# Side-chain replacements in a minibinder for a BAR domain-containing protein

The target is a BAR domain-containing protein from Rhabditida.

Target sequence: MEEVFYEKLELRKESRLNNLEQLAQAMNDAGNEFGAGTPYGSALLKIAQAEFKLGAGERDFINSCASNTLLPVRRFLEGDMKTIQRERKVLNTKRLDLDAAKSRLRKAKSVEAQGNAEADLRVIQAEFDKQAEITKLLLEGIQTAHNNHLKCLRDFVESQMSFYALAHQHMADLQRELSGGYTVTSSNTGSGGNTIAVPATQQTVLQFSSTSASKDIINPSDAE

Starting binder sequence: MSDDDDDDFWSLAYVAFLAAATIFLAAMDGVDDPDELFDELIEEFGDDPEIREILERMKRRYR

Here is the predicted structure of the unmutated complex.
Amino acid sequence: MEEVFYEKLELRKESRLNNLEQLAQAMNDAGNEFGAGTPYGSALLKIAQAEFKLGAGERDFINSCASNTLLPVRRFLEGDMKTIQRERKVLNTKRLDLDAAKSRLRKAKSVEAQGNAEADLRVIQAEFDKQAEITKLLLEGIQTAHNNHLKCLRDFVESQMSFYALAHQHMADLQRELSGGYTVTSSNTGSGGNTIAVPATQQTVLQFSSTSASKDIINPSDAE
Amino acid sequence: MSDDDDDDFWSLAYVAFLAAATIFLAAMDGVDDPDELFDELIEEFGDDPEIREILERMKRRYR
């Protein structure tokens, strides 16, 4: 049953594109229609490649979450929790037996009946006490499971942070590629954020707008 | 609260977390219809009437 849950999440996604990959495919197709030799087509192809990398990273993150966060929870529910549930039912049955044995002792009217009821009570009490100890030990194991799941949640947060850091790196690389290398030595440092000079990215956008408008006016067939 | 109630509470809490996390990850991966995932969870864990009720309630909320 663990495999069915994981496989449904994985198998439904394994052969199809996620949202970022679908975007990337559409941009790649459009880029090929405009042509790699055009500024707009070239930009679409570059963006498509970055979006494919983002989609692959997201897939890896989701697969990691399924394996490292969800599967341990599912294993606990299907294993230890079912065992605890079963042993608690046994305990409840023995509790009812104990109550009945106590009632029989209270109602016993002869010395012989009292002796038999006390002997029965002693056995039933021992069986209840044994089952109570078994159940107590299993319940103490729940705290260990919670602590392990807390570690899994911390690892999930770190994995998500790593995915966002990787995604940021991909987009920073793309931004540099689209700007034609405008960034003065480094685009990820604080010096680039306050530049009043026109960045290559802004120059590229102005170029695309001017080129596209001229191309559309002069050659309407490119608008297809 | 008795140990019996605590055990049932933890089962319900873990199933609810599993359902919510599965729906969230499916949404990130572009799955728009969570009904199939809820139906699998109900099939696997729905023998317990309280768990079944919670999963059915969550399924209605995600419509």

All structures and binding effects here are inferred by computation, not observed in experiments.

## Trial 1

The starting binder, our initial working design, has no reliably modelled position on the target, so its residues have no assignable contacts. It receives D7E and A26W in helix 1 and D33W in a loop. The likely effect is weaker predicted binding. Placement stays uncertain, and the replacements are dropped.

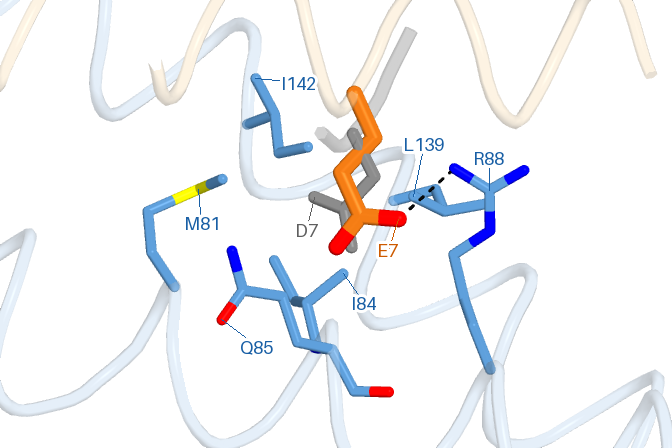
D7E near target M81, I84, Q85, R88, L139 and I142, with the old side chain gray, the new one orange and target residues blue. Throughout, dashed lines are the polar contacts of just the one model drawn; the text counts only contacts that most of the models share.

## Trial 2

V15A shortens a helix 1 side chain with no established partners. Under this replacement, the interface is predicted to weaken. Neither version docks convincingly, so contacts offer no explanation. V15 stays.

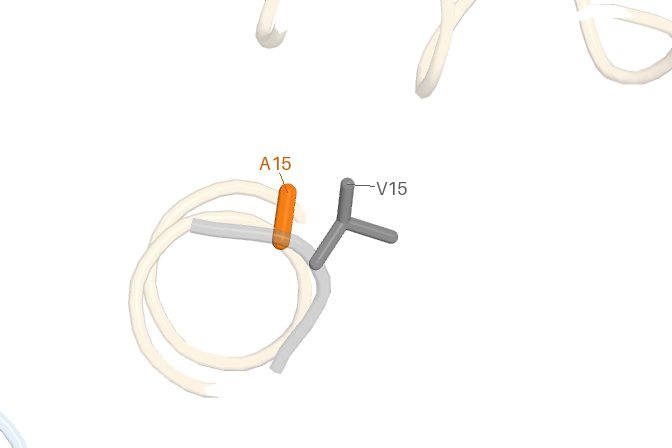
V15A, with the old binder superimposed on the new pose and no target residue close enough to draw.

## Trial 3

A26K in helix 1 accompanies L37A, L41N and E44F in helix 2, all at positions without known contacts. This variant's computed binding is weaker than the working design's. It too finds no dependable placement and is discarded.

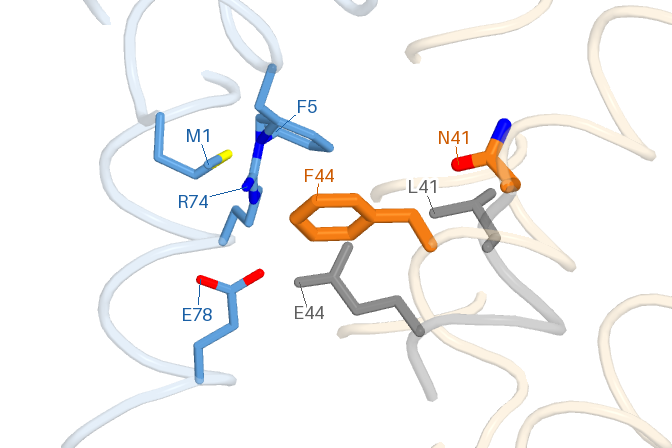
E44F and L41N beside target M1, F5, R74 and E78.

## Trial 4

L18R and A21L alter helix 1, and G30R the following loop, again without established contacts. The predicted verdict is unfavorable. With no trustworthy complex to inspect, no single replacement can be blamed, and none is kept.

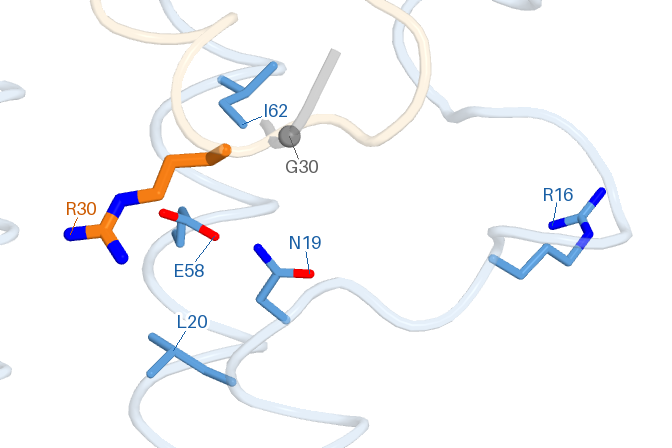
G30R with target R16, N19, L20, E58 and I62.

## Trial 5

F17W and M28Y put larger side chains on helix 1, while E44R reverses a charge on helix 2. The old residues have no defined partners. Binding is expected to get weaker. Docking remains unresolved, and the starting sequence stands.

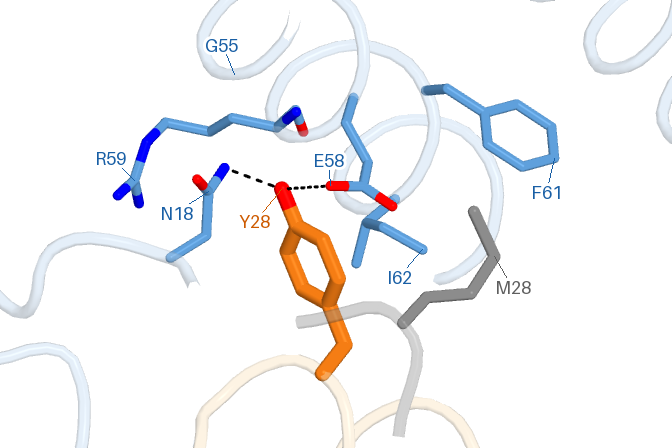
M28Y with target N18, G55, E58, R59, F61 and I62.

## Trial 6

D7I, L18Y and M28L replace three helix 1 residues whose contacts are undetermined. Under these replacements, the modelled interface becomes stronger, and all are carried forward.

The binder now has a credible position. Its I7 rests against target I84, R88, L139 and I142, and its L28 against target F61 and I62. Between them, binder Y18 meets target F5, L70, V73 and R74, hydrogen-bonding to the arginine. Nonpolar contacts spread along the helix plausibly anchor it, although this trial cannot apportion the credit.

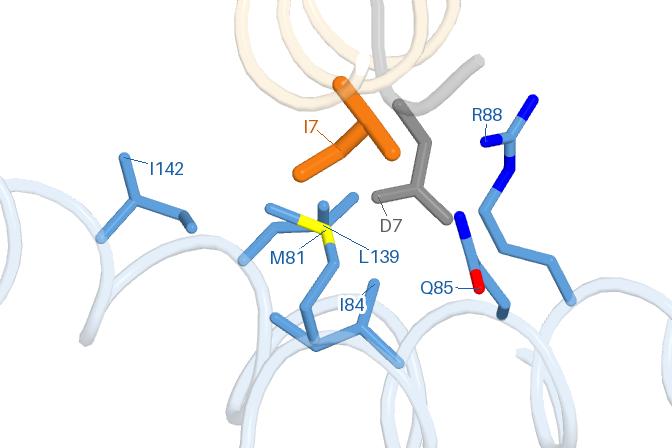
D7I among target M81, I84, Q85, R88, L139 and I142.

## Trial 7

The replacements are L25I, D29E, V31D and L37E. In helix 1, L25 packs against target I62, C65 and L70, while D29 touches target K13 and I62 and forms a salt bridge and backbone hydrogen bond with target R16. Loop residue V31 contacts target R12, and L37 in helix 2 contacts target F5.

The variant is predicted to bind more weakly than the working design. Its placement becomes uncertain, perhaps because charges replace two nonpolar contacts, and it is set aside.

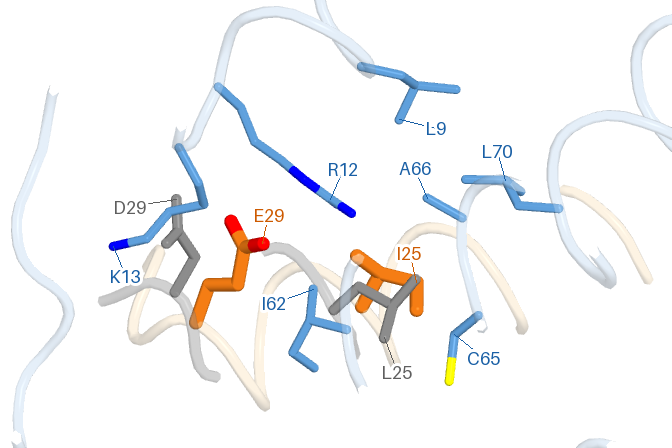
D29E and L25I near target L9, R12, K13, I62, C65, A66 and L70.

## Trial 8

D8F, L25A and D29N all lie in helix 1. Binder D8 and D29 form salt bridges with target R88 and R16, respectively, and binder L25 covers target I62, C65 and L70. The computed verdict is unfavorable. No reliable docking survives, possibly because both charge pairs and much of the leucine's packing go at once. The working design is unchanged.

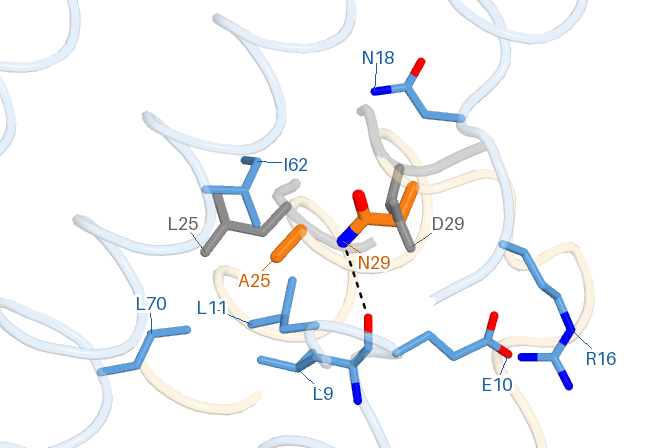
D29N and L25A near target L9, E10, L11, R16, N18, I62 and L70.

## Trial 9

A21V enlarges a helix 1 residue that only grazes target L70. The likely effect is much weaker predicted binding, so A21 stays. The variant cannot be placed with confidence. Valine branches close to the backbone, which may suit this helical position poorly, but the contacts do not establish a cause.

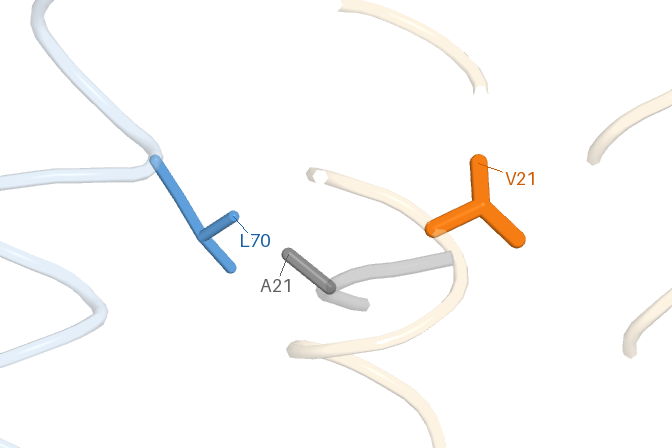
A21V beside target L70, with the variant overlaid on the earlier design's pose.

## Trial 10

Y18I replaces the tyrosine that contacts target F5, L70, V73 and R74. Under this replacement, the interface is expected to weaken. Isoleucine reaches only V73 and R74 and cannot make the hydrogen bond to R74, while binder F17 loses target H149. Tyrosine's broad ring and polar hydroxyl probably both suit this spot, and Y18 is retained.

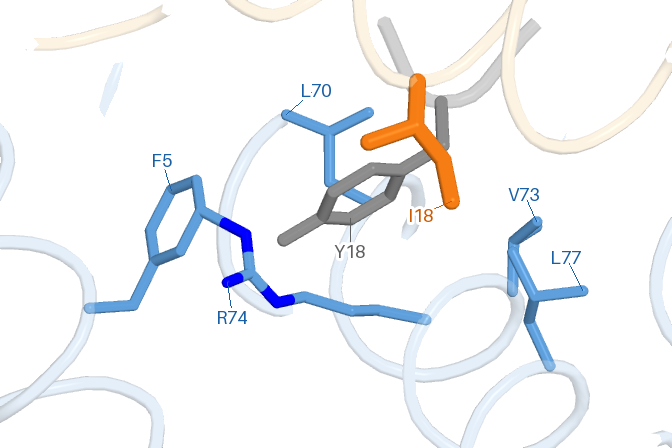
Y18I with target F5, L70, V73, R74 and L77.

## Trial 11

A27R puts a long, positive side chain at a helix 1 position with no persistent target contact. In this variant, predicted binding is much stronger, and it becomes the working design.

The arginine merely brushes target N19. Meanwhile, binder F17 loses target V73 and H149, and binder E36 loses its salt bridge to target K8. These contacts do not account for the gain.

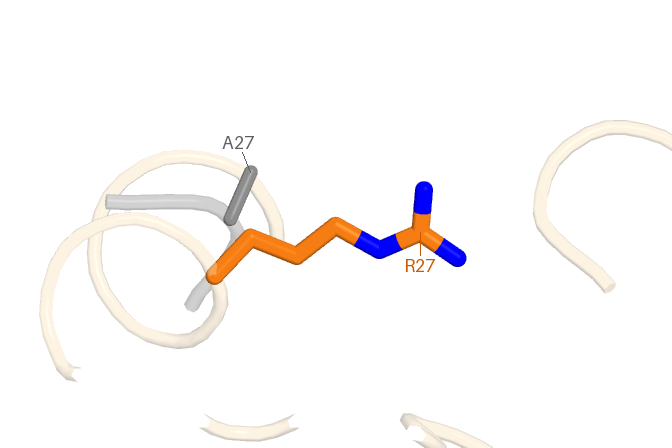
A27R, with no target residue near enough to be shown.

## Trial 12

This trial combines D4E and L25Y in helix 1 with F45S in helix 2. Binder D4 holds target R88 through packing, a salt bridge and a backbone hydrogen bond. Binder L25 lies on target I62, C65 and L70, and binder F45 on target R74 and L77.

The predicted verdict is strongly unfavorable, and all three are rejected. The binder no longer settles reliably. Tyrosine may fit the leucine's site badly, or serine may leave a gap where the phenylalanine ring sat.

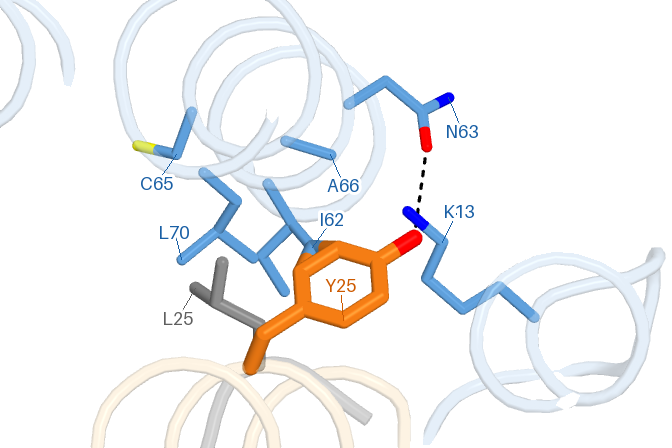
L25Y with target K13, I62, N63, C65, A66 and L70.

## Trial 13

D29S removes a helix 1 charge. In the current model, the aspartate touches target L11 and I62 and pairs with target R59. The likely effect is weaker computed binding. Serine makes only glancing contact with target E10, L11, R16, N18 and I62, apparently too little in this setting to offset the lost salt bridge. D29 stays.

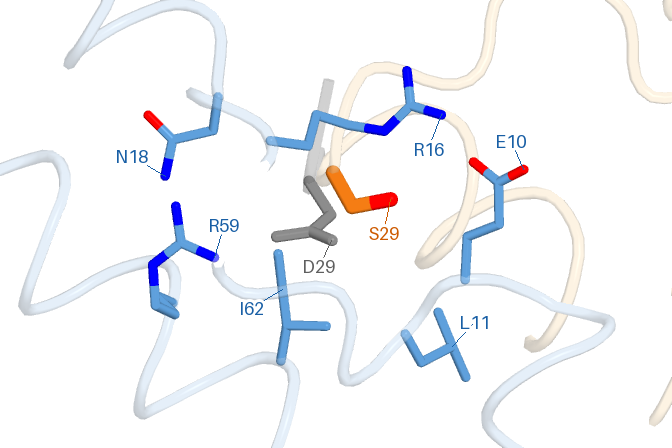
D29S among target E10, L11, R16, N18, R59 and I62.

## Trial 14

W10T shrinks a helix 1 residue that leans on target I142 and H146. Under this replacement, the predicted interface is about as strong as before. Threonine contacts target M81 instead, suggesting that the large ring is dispensable. Without a gain, the working design keeps W10.

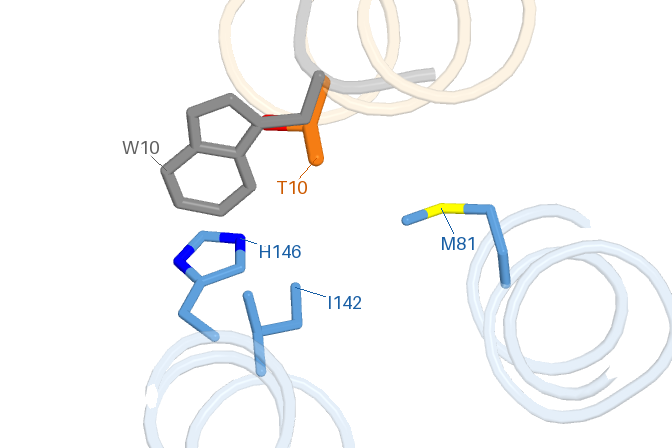
W10T with target M81, I142 and H146.

## Trial 15

W10I, S11Y and A21L in helix 1 join E44D in helix 2. Binder W10 contacts target I142 and H146, binder S11 hydrogen-bonds to target Q85, and binder A21 skims target L70. Binder E44 pairs with target K82 but sits near the like-charged target E78. The variant's modelled binding is stronger than the working design's, and all four are adopted.

Binder I10 keeps only light contact with the tryptophan's partners, but binder Y11 packs against target L77 and M81, and binder L21 against target T69, L70 and F156. Binder D44 pairs with target R74, still near E78, and binder E36 gains a salt bridge to target R12. Wider nonpolar coverage may explain the gain, though no replacement is isolated. Position 21 evidently has room, so size alone is unlikely to explain the valine result.

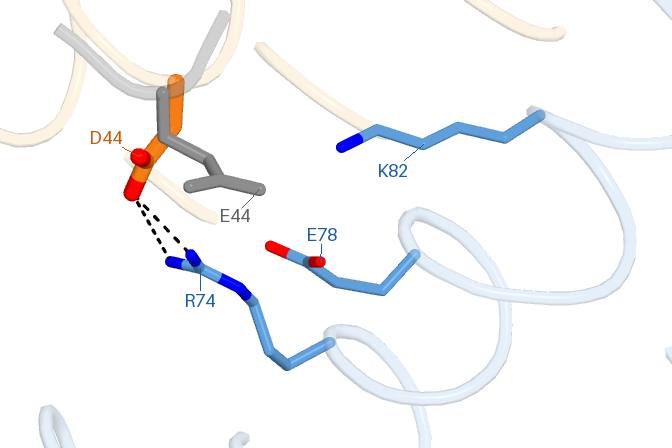
E44D with target R74, E78 and K82.

## Trial 16

D6R and D29S in helix 1 accompany E36P in helix 2. Binder D6 has no lasting contact. Binder D29 now forms salt bridges with target R16 and R59, makes a backbone hydrogen bond to R16 and touches target I62. Binder E36 pairs with target R12. The predicted verdict is favorable, and all three are kept.

Neither R6 nor P36 of the binder engages the target steadily, while its S29 keeps the backbone bond and also hydrogen-bonds to target R16. Binder T22 and L37 gain target L9, and binder L25 gains target L11, although binder D4 stops packing against target R88. Since D29S alone weakened predicted binding, its companions or the changed background may let this end of the binder settle more closely.

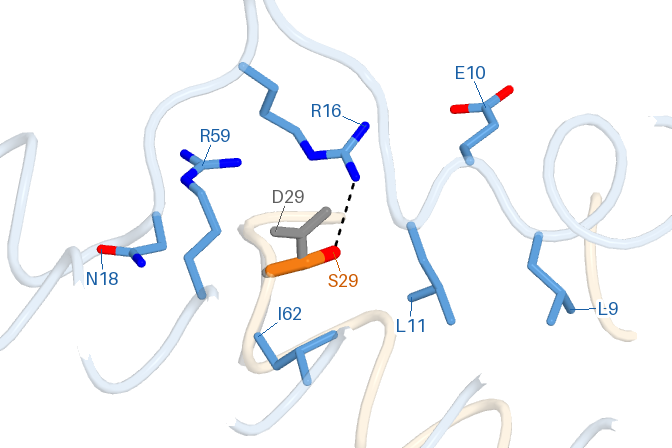
D29S with target L9, E10, L11, R16, N18, R59 and I62.

## What the target wants from a binder

The trial 16 design is the best overall, with a confidently modelled interface and much stronger predicted binding than the start.

Final binder sequence: MSDDDRIDFIYLAYVAFYAALTIFLARLSGVDDPDPLFDELIEDFGDDPEIREILERMKRRYR

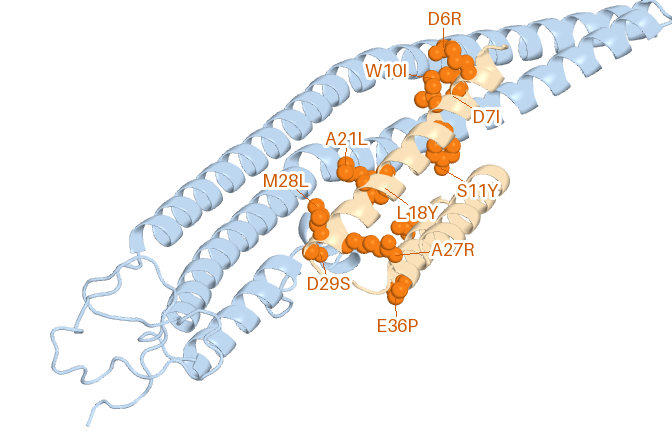
The final complex, with the target pale blue, the binder pale orange and side chains that differ from the start as orange spheres.

The predictions favor a long nonpolar face on binder helix 1. It runs from I7, against target R88 and L139, through the aromatic Y11, Y14, F17 and Y18, to L21, L25 and L28, which together cover target F61, I62, C65, L70 and F156. Binder V15 and F45 add packing on target L77. Tyrosines suit the middle, where rings cover target V73 and L77 while binder Y14 and Y18 hydrogen-bond to target H149 and R74, respectively.

Around this face, the models favor acidic partners for target cations: binder D4 and D8 for R88, and binder D44 for K8 and R74. They also favor arginine at binder position 27, for unclear reasons, and tolerate smaller residues at 10.

The predictions argue against isoleucine at binder position 18, valine at 21, and serine at 29 on its own. They also suggest leaving binder L25 alone, although every replacement there came with others.